# Fitting a minibinder to a helical patch on serine acetyltransferase

How does a small protein cover a greasy surface while accommodating the charged and polar groups within it? This site on serine acetyltransferase from Bacteroides poses that problem. Its helices and loops present leucine, isoleucine, methionine and aromatic side chains alongside arginines and backbone groups that can form hydrogen bonds.

Target sequence: MNIIELLLSLQLRGWYRIPHFMLALLGLEIPKQVIFNDKNLGGVKFVHRSPGTILHPMTRLGKNVHIYQNVTIGKSRPWDATQKEGGCYIMDDAIICAGAKLLFSDKTLIVGKGTVIGANAVLTQSTGDYEIWAGIPARKIGIRK

Starting binder, 63 residues: SDEALRIVEEMAAPLFKIVERAPQMTGAERARLKKKAEDEFEKVDTNDIAALERFIEKLQGMN

The two are predicted to dock like this:
């Protein structure tokens, strides 16, 4: 486990304030509401220590997800105070490449099992499983073998 | 940065040592120690490197 993953394991064990500051010093924001598969992060990897990665509180991460640097999970309509639903579920084995933006509205945005979201892609709709999505806005460009 | 990573690693070591003792503690003892650490951190000017280093030293000896 790298230092980011170790600090997150402390947050999951109830030590939030100090690890959260330490993560922020390294350029990450990962709220305590973010759900991992278990207290060992379900094998999620924060690749290259994922500097600049900011997750929304309504995020769920499946087993063995890989998250790169400068990933943003957030609302597509930040001005809309009436939005109470949504969130982002990233299923098992998915890969969220560097700079990807995952923007949910009033439905849960689902990244399917084993799906790859390409670098700097802006995803605003759910995917299937084992797909490759890229671009702005992101579109399916292939299938992951 | 290298300096941020150094500070984080220096702070992590004593914090993990405290957490490693948790199975040997009652729930009340864990809550007391957690509160003690957080109360000391609340006093720290996080823009002051020397203050952060002093806090790290307090963590190293915290019981």
């Amino acid at each position: 486990m790298n230092i980011i993953e170790l600090l997150l394991s402390l947050q999951l064990r109830g030590w939030y304030r100090i690890p959260h500051f330490m993560l922020a010093l390294l350029g990450l924001e990962i709220p305590k509401q973010v759900i991992f598969n278990d207290k060992n992060l379900g094998g999620v990897k924060f690749v290259h220590r994922s500097p600049g990665t900011i997750l929304h509180p309504m995020t769920r991460l499946g087993k063995n997800v890989h998250i790169y640097q400068n990933v943003t999970i957030g609302k597509s309509r930040p001005w809309d105070a009436t939005q109470k639903e949504g969130g982002c579920y990233i299923m098992d084995d998915a890969i969220i490449c560097a700079g990807a933006k995952l923007l949910f509205s009033d439905k849960t945005l689902i990244v399917g099992k084993g799906t790859v979201i390409g670098a700097n892609a802006v995803l605003t709709q759910s995917t299937g499983d084992y797909e490759i999505w890229a671009g702005i806005p992101a579109r399916k460009i292939g299938i992951r073998k | 940065s290298d300096e941020a990573l150094r500070i984080v690693e220096e702070m992590a070591a004593p914090l993990f040592k405290i957490v490693e003792r948790a199975p040997q503690m009652t729930g009340a003892e864990r809550a007391r120690l957690k509160k003690k650490a957080e109360d000391e951190f609340e006093k720290v000017d996080t823009n002051d490197i020397a203050a952060l280093e002093r806090f790290i030293e307090k963590l190293q000896g915290m019981n």

The binder's first helix lies against nonpolar target residues from Ile3 to Leu26. Its second meets target Trp15, Arg17, Ile18 and Phe21, and a loop and the third helix help cover the last two.

All structures here are computed, and every outcome is a calculated assessment of the interface, not a measurement. Each trial mutates the parent, meaning the best binder so far, and is compared with it.

## Trial 1

Q: What follows from changing isoleucine 7 to valine in helix 1?

A: The mutation is predicted to impair binding, so the parent stays. Valine rests against target Leu25, which isoleucine only grazes, while binder Met11 shifts from target Ile18 to Phe21. These contacts do not clearly explain the loss.

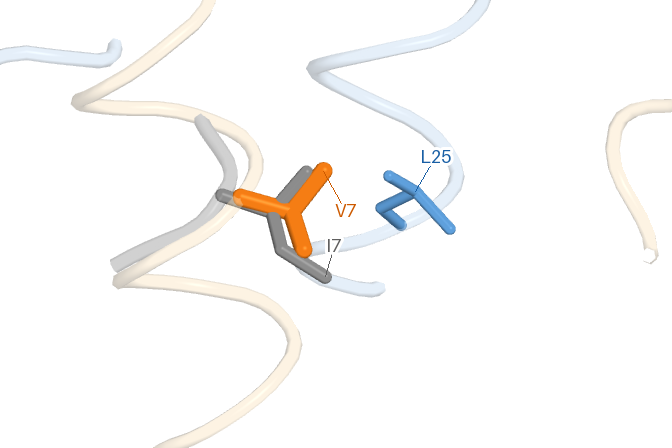
Isoleucine 7 to valine beside target Leu25, with the old side chain gray, the new one orange and target residues blue. Each close-up shows one of several predicted models, with close polar atoms joined by dashes; the text follows the consensus of the predictions, so the two can differ.

## Trial 2

Q: In helix 2, what does glutamate 42 to tryptophan do?

A: It is expected to reduce affinity and is dropped. Glutamate scarcely reaches target Arg17, whereas tryptophan lies against it. That added contact may not repay removing a negative charge near a positive one.

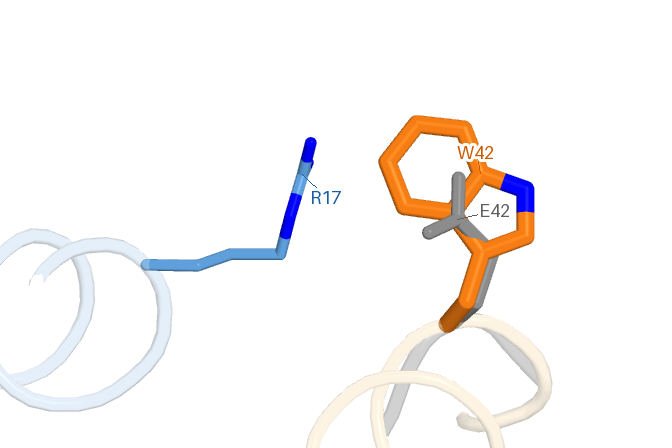
Glutamate 42 to tryptophan, beside target Arg17.

## Trial 3

Q: And what about glutamate 42 to aspartate?

A: This is expected to enhance affinity, and the variant becomes the parent. A marginal contact with target Arg17 turns into a salt bridge, although binder Met11 loses target Ile18. Aspartate keeps the charge on a chain one carbon shorter, which apparently positions it better.

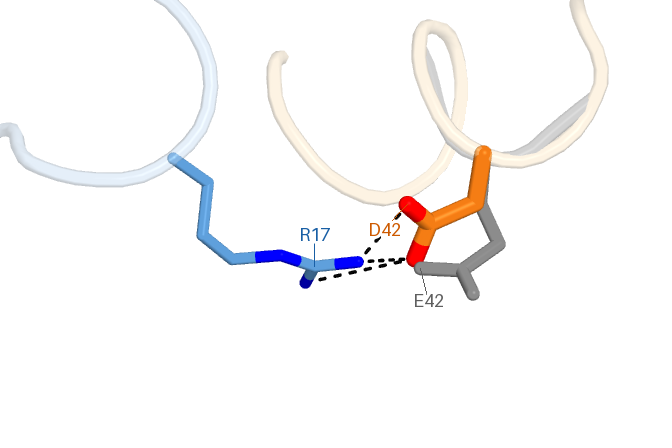
Glutamate 42 to aspartate, beside target Arg17.

## Trial 4

Q: How does helix 1 respond to alanine 12 to isoleucine, leucine 15 to valine and phenylalanine 16 to histidine?

A: The variant is much less likely to bind, by the model, and is discarded. Ile12 settles against target Ile3, but Val15 trades leucine's contacts with target Leu10, Trp15, Ile18 and Pro19 for Met22 alone. His16 keeps target Leu6 and loses Leu10. Thinner nonpolar coverage is a plausible cause, though no mutation is isolated.

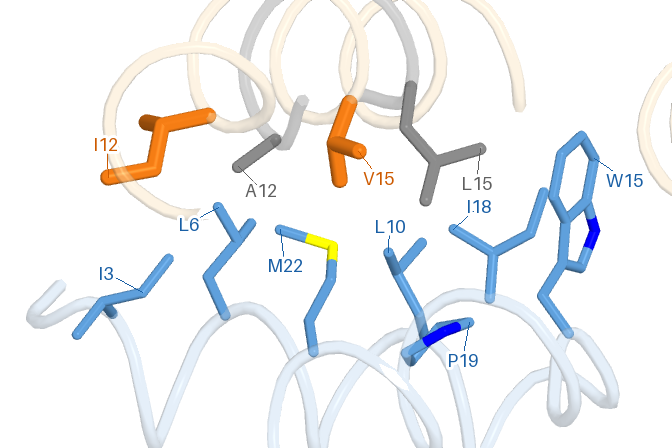
Leucine 15 to valine and alanine 12 to isoleucine, with target residues including Ile3, Leu10, Trp15 and Met22.

## Trial 5

Q: What if valine 8 to histidine in helix 1 joins glutamate 38 to glutamine and phenylalanine 41 to methionine in helix 2?

A: Together they are predicted to impair binding severely, and none is kept. No reliable bound arrangement emerges. In the parent, Val8 nestles among target Ile3, Met22, Leu25 and Leu26, Glu38 forms a salt bridge with target Arg17, and Phe41 covers target Ile18 and Phe21. Disturbing any of these could matter.

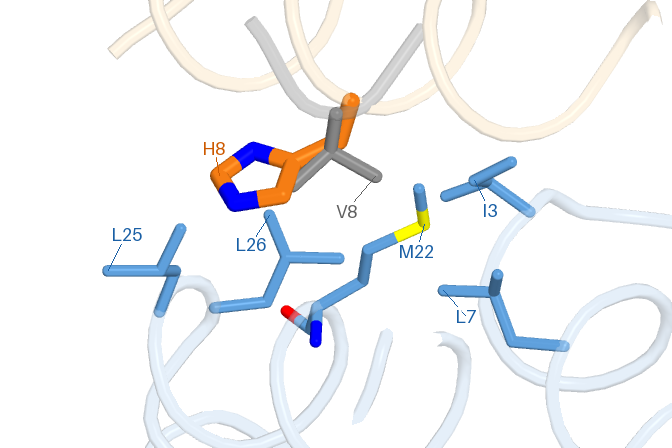
Valine 8 to histidine, among target Ile3, Leu7, Met22, Leu25 and Leu26.

## Trial 6

Q: What comes of one mutation per helix: methionine 11 to phenylalanine, lysine 34 to valine and phenylalanine 55 to leucine?

A: Expected affinity falls sharply, so the parent stands. Its Met11 touches target Met22, its Lys34 lies on target Trp15 and hydrogen-bonds to the Gly14 backbone, and its Phe55 brushes target Ile18. The variant cannot be placed with confidence, leaving the cause open.

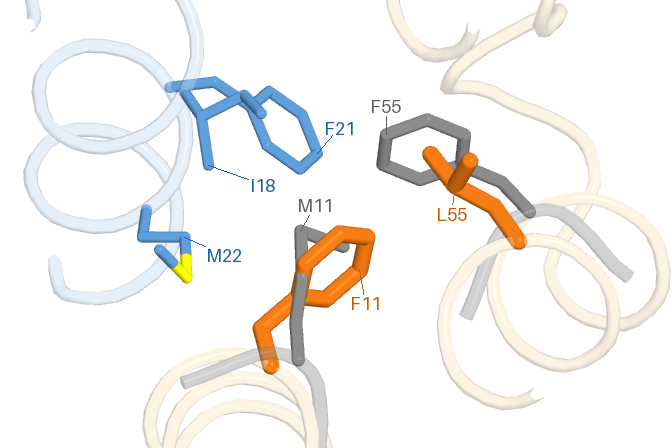
Methionine 11 to phenylalanine and phenylalanine 55 to leucine, near target Ile18, Phe21 and Met22.

## Trial 7

Q: What does a charge reversal in helix 2, lysine 34 to glutamate, bring?

A: By the model, binding is less likely, and lysine stays. Glutamate still lies on target Trp15 and hydrogen-bonds to it instead of the Gly14 backbone. Helix 1 contacts also shift, with binder Leu15 exchanging target Ile18 and Pro19 for Met22. This mix of gains and losses offers no clear explanation.

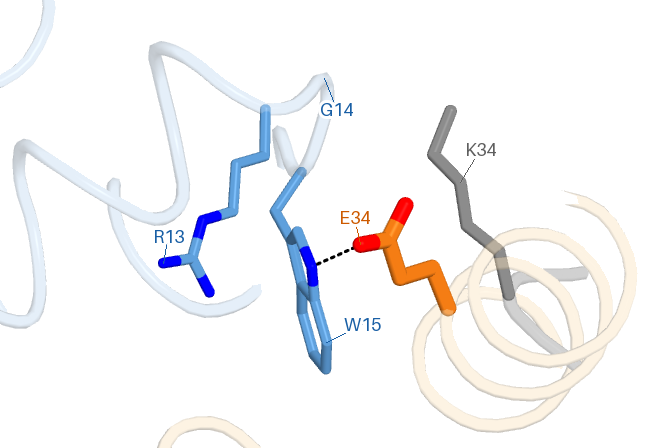
Lysine 34 to glutamate, near target Arg13, Gly14 and Trp15.

## Trial 8

Q: How do phenylalanine 16 to glutamine, lysine 34 to glycine and, in helix 3, glutamate 57 to alanine fare together?

A: Predicted binding is about unchanged, and the parent is retained. Gln16 only skims target Met1 and Leu6, Gly34 hardly meets target Trp15, and position 57 has no lasting contact either way. Gains elsewhere, such as binder Val19 against target Leu6, may compensate. Neither Phe16 nor Lys34 of the parent appears indispensable.

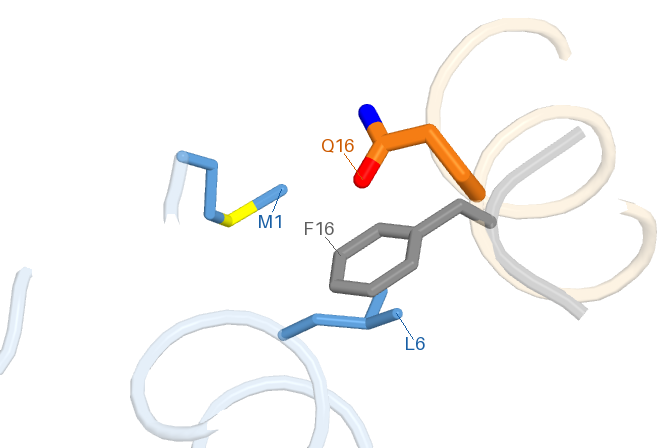
Phenylalanine 16 to glutamine near target Met1 and Leu6, with the old binder superimposed on the new pose.

## Trial 9

Q: Within helix 2, what is the effect of lysine 34 to tyrosine, alanine 37 to valine and phenylalanine 41 to glutamate?

A: The set is expected to reduce affinity greatly and is rejected. It yields no trustworthy pose. The parent's Lys34 and Ala37 meet target Trp15, where bulkier replacements might crowd. Its Phe41 covers target Ile18 and Phe21, probably a poor setting for a charge.

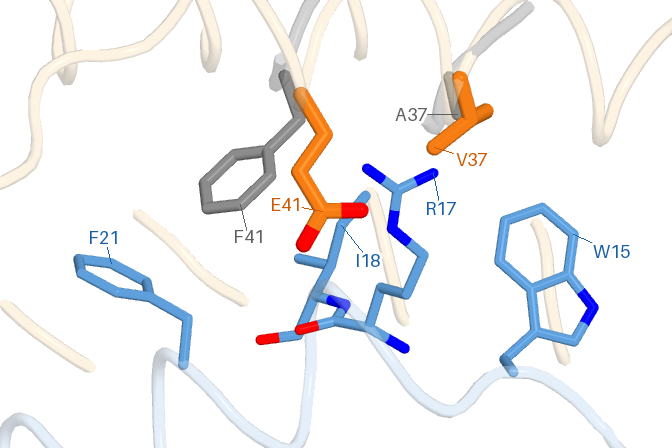
Phenylalanine 41 to glutamate and alanine 37 to valine, overlaid on the parent's pose near target Trp15, Arg17, Ile18 and Phe21.

## Trial 10

Q: What happens with alanine 12 to leucine, phenylalanine 16 to leucine and aspartate 42 to glutamine?

A: These mutations are predicted to impair binding and are left behind. Leu12 reaches target Ile3 and Leu6, and Leu16 preserves contact with target Leu6 and Leu10. Neutral Gln42, however, gives up the salt bridge to target Arg17. Trial 3 makes that a likely contributor.

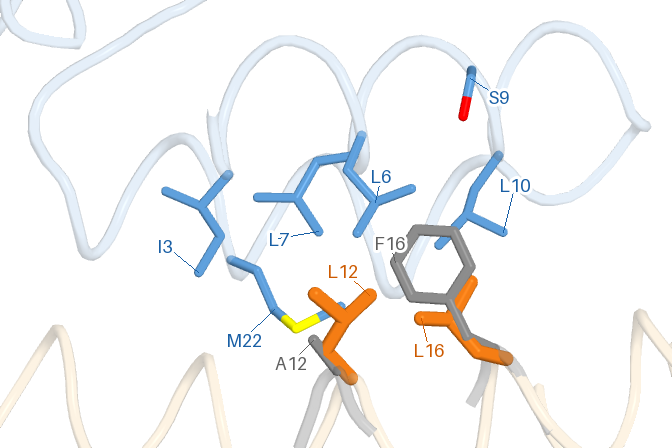
Alanine 12 to leucine and phenylalanine 16 to leucine, with target residues including Ile3, Leu6 and Leu10.

## Trial 11

Q: What does valine 8 to asparagine do on its own?

A: It makes binding far less likely, by the model, so valine remains. Asparagine hydrogen-bonds to the backbone of target Met22 and still touches Met22 and Leu26, but loses Ile3 and Leu25. The new bond probably cannot offset the lost packing and the cost of burying an amide.

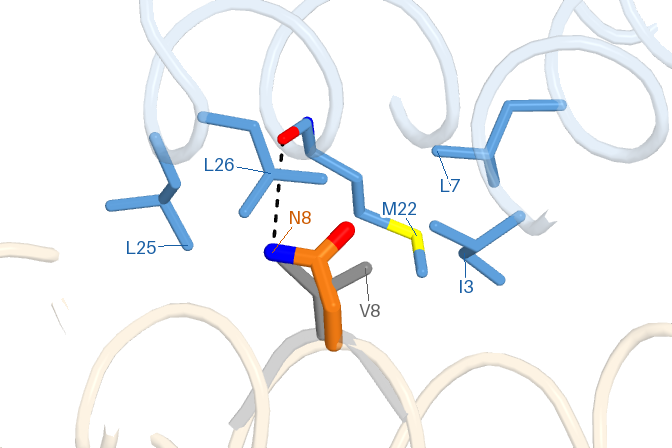
Valine 8 to asparagine, among target Ile3, Leu7, Met22, Leu25 and Leu26.

## Trial 12

Q: What results from valine 8 to isoleucine, alanine 12 to lysine and, in helix 2, leucine 33 to proline?

A: A large reduction in affinity is expected, and the parent continues. Ile8 keeps valine's partners, Lys12 leans on target Ile3, and Pro33 loses a faint contact with target Trp15. Those changes explain little. Proline lacks the backbone hydrogen that a helix uses for bonding, so it may destabilize helix 2.

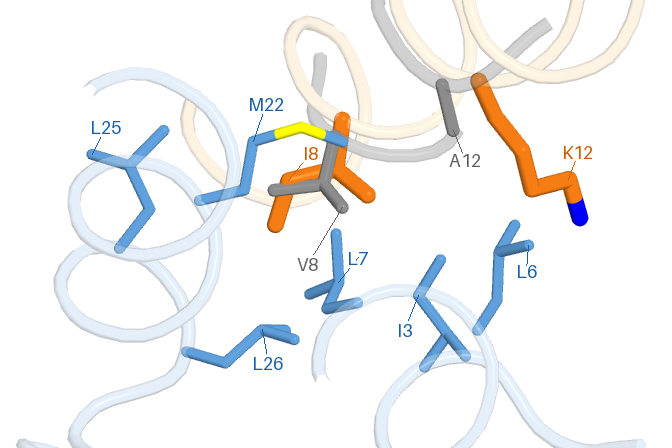
Valine 8 to isoleucine and alanine 12 to lysine, with target residues including Ile3, Met22, Leu25 and Leu26.

## Trial 13

Q: How does the binder take methionine 11 to phenylalanine, valine 19 to phenylalanine and lysine 34 to histidine?

A: The combination is predicted to impair binding heavily and is set aside. Rings replace side chains that meet target Met22, Leu10 and Trp15. Crowding is conceivable, but the model finds no dependable pose in which to check it.

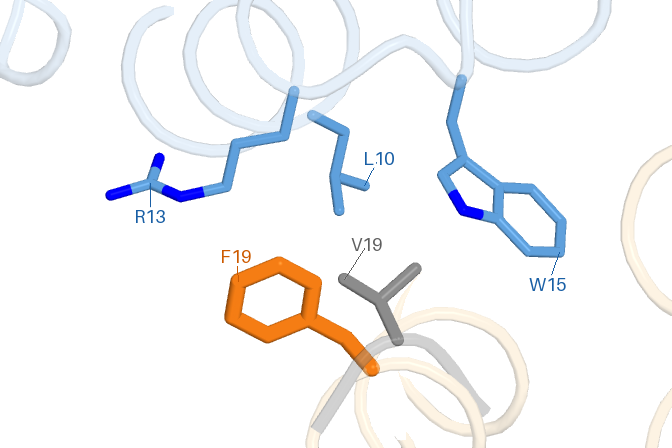
Valine 19 to phenylalanine, near target Leu10, Arg13 and Trp15.

## Trial 14

Q: What about valine 8 to leucine, leucine 15 to methionine and lysine 34 to tyrosine?

A: The model makes this variant much less likely to bind, and it is not adopted. Leu8 loses target Ile3, Met15 swaps target Leu10 for Met22, and Tyr34 keeps target Trp15 without the bond to Gly14. Binder Ala4 and Leu5 also lose target Leu25 and Leu26, respectively, suggesting that the start of helix 1 sits less snugly.

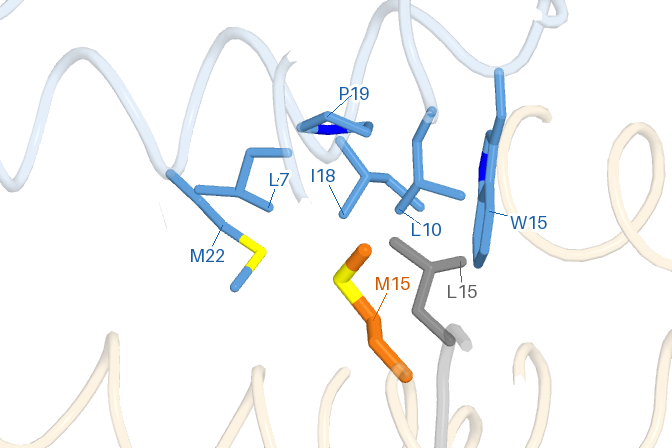
Leucine 15 to methionine, with target residues including Leu10, Trp15, Ile18 and Met22.

## Trial 15

Q: Where do phenylalanine 16 to isoleucine, leucine 33 to proline and phenylalanine 41 to histidine lead?

A: They are expected to reduce affinity steeply, leaving the parent in place. With no convincing complex, the new contacts are unknown. Proline within helix 2 and a more polar ring facing target Ile18 and Phe21 are both possible causes.

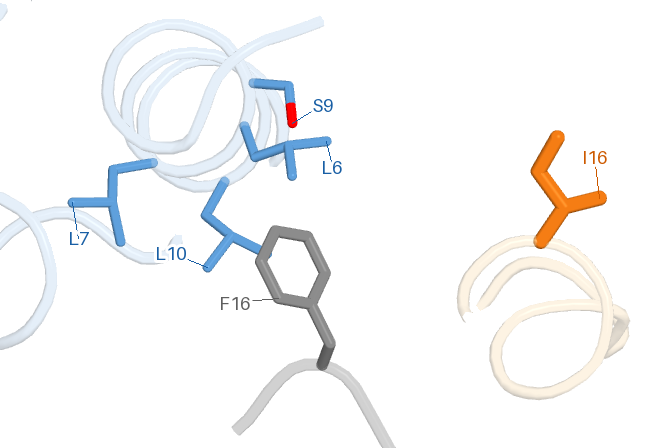
Phenylalanine 16 to isoleucine, overlaid on the parent's pose near target Leu6, Leu7, Ser9 and Leu10.

## Trial 16

Q: What does methionine 11 to phenylalanine do alone?

A: It is predicted to impair binding strongly, and methionine stays. Both side chains touch target Met22, so the contacts do not reveal why. Perhaps a rigid ring fits poorly where a flexible chain can adapt. This mutation could suffice to explain trials 6 and 13.

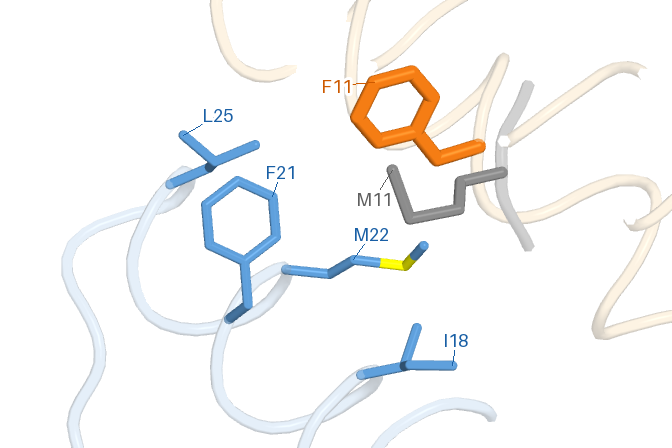
Methionine 11 to phenylalanine, near target Ile18, Phe21, Met22 and Leu25.

## Trial 17

Q: What follows from phenylalanine 16 to arginine, lysine 34 to valine and, in helix 3, lysine 58 to leucine?

A: The set is predicted to improve binding and gives the new parent. Arg16 loses target Leu10 but keeps Leu6 and hydrogen-bonds to the Met1 backbone, as suits a long carbon chain with a polar tip. Val34 gives up the bond to target Gly14 yet still covers Trp15, joined by binder Leu33. Position 58 has no stable contact before or after. Binder Met11 also gains target Phe21, but no single mutation can take the credit.

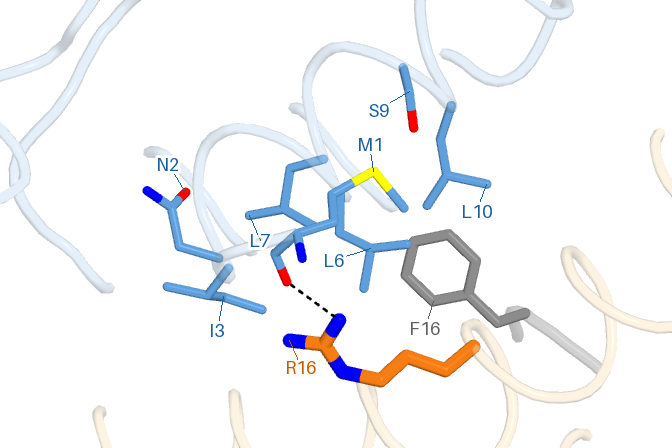
Phenylalanine 16 to arginine, with target residues including Met1, Leu6 and Leu10.

## Trial 18

Q: How does an isomer swap in helix 1, leucine 15 to isoleucine, turn out?

A: Expected affinity is essentially the same, and leucine is kept. Isoleucine holds target Leu10 and Met22 and exchanges Trp15 for Leu6, while binder Val19 loses target Leu10. Similar nonpolar bulk seems to serve equally well.

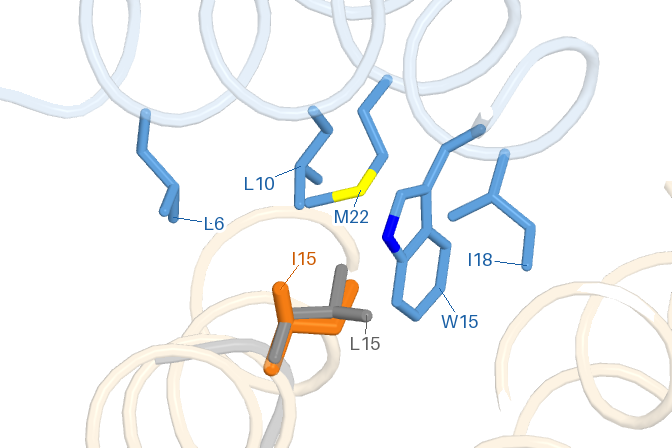
Leucine 15 to isoleucine, among target Leu6, Leu10, Trp15, Ile18 and Met22.

## Trial 19

Q: What if alanine 4 to isoleucine in helix 1 accompanies leucine 52 to methionine and phenylalanine 55 to methionine in helix 3?

A: Binding becomes far less likely, by the model, and the parent is kept. Ile4 and Met52 retain target Leu25 and Phe21, respectively, but Met55 only grazes target Ile18, which phenylalanine covers. Binder Ile7, Val8 and Met11 lose target Leu25, Met22 and Phe21 in turn, hinting that helix 1 is displaced.

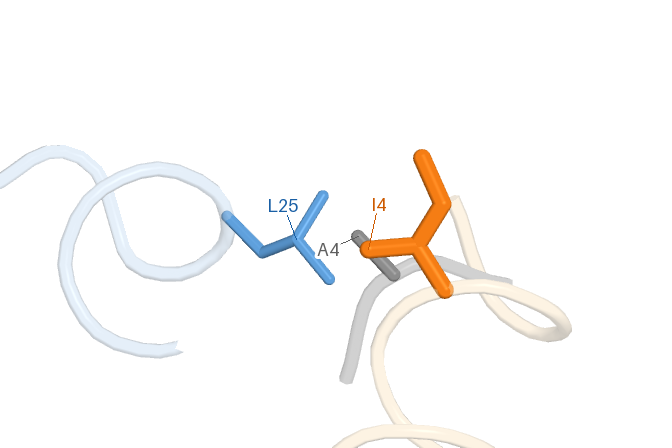
Alanine 4 to isoleucine, beside target Leu25.

## What this target wants from a binder

The best design overall comes from trial 17. It carries Arg16, Val34, Asp42 and Leu58 and is predicted to bind better than the start, with a confidently modelled interface.

Final binder: SDEALRIVEEMAAPLRKIVERAPQMTGAERARLVKKAEDEFDKVDTNDIAALERFIELLQGMN

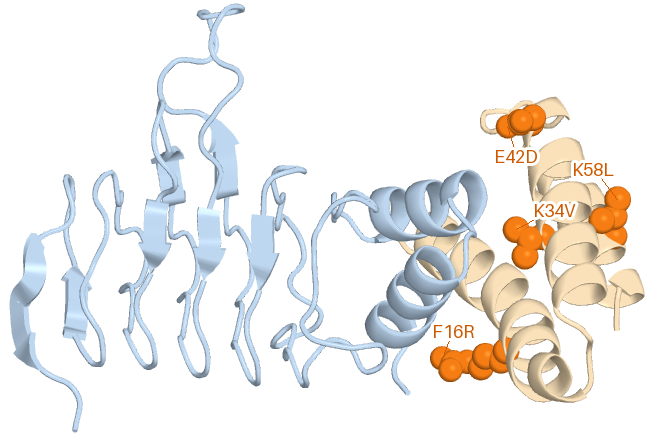
The final complex, with the target pale blue, the binder pale orange and side chains that differ from the start as orange spheres.

The predictions favor a closely fitted nonpolar face on helix 1. That means a compact valine at binder position 8 among target Ile3, Met22, Leu25 and Leu26, a flexible methionine at 11, and leucine or isoleucine at 15. Binder Ile18, Leu33, Val34 and Ala37 surround target Trp15, while binder Phe41, Thr46, Leu52 and Phe55 cover target Ile18 and Phe21, though their individual worth is untested.

Polar groups are favored at particular partners. Binder Asp42 forms a salt bridge with target Arg17, and binder Glu38 hydrogen-bonds to the target backbone from Tyr16 to Ile18. Binder Arg16, favored as part of a set, reaches the backbone of target Met1.

The predictions argue against asparagine at binder position 8, phenylalanine at 11, glutamate at 34, valine at 7 and tryptophan at 42. Less directly, combined mutations also caution against proline in helix 2, a smaller side chain at 15 and replacing the phenylalanine at 41.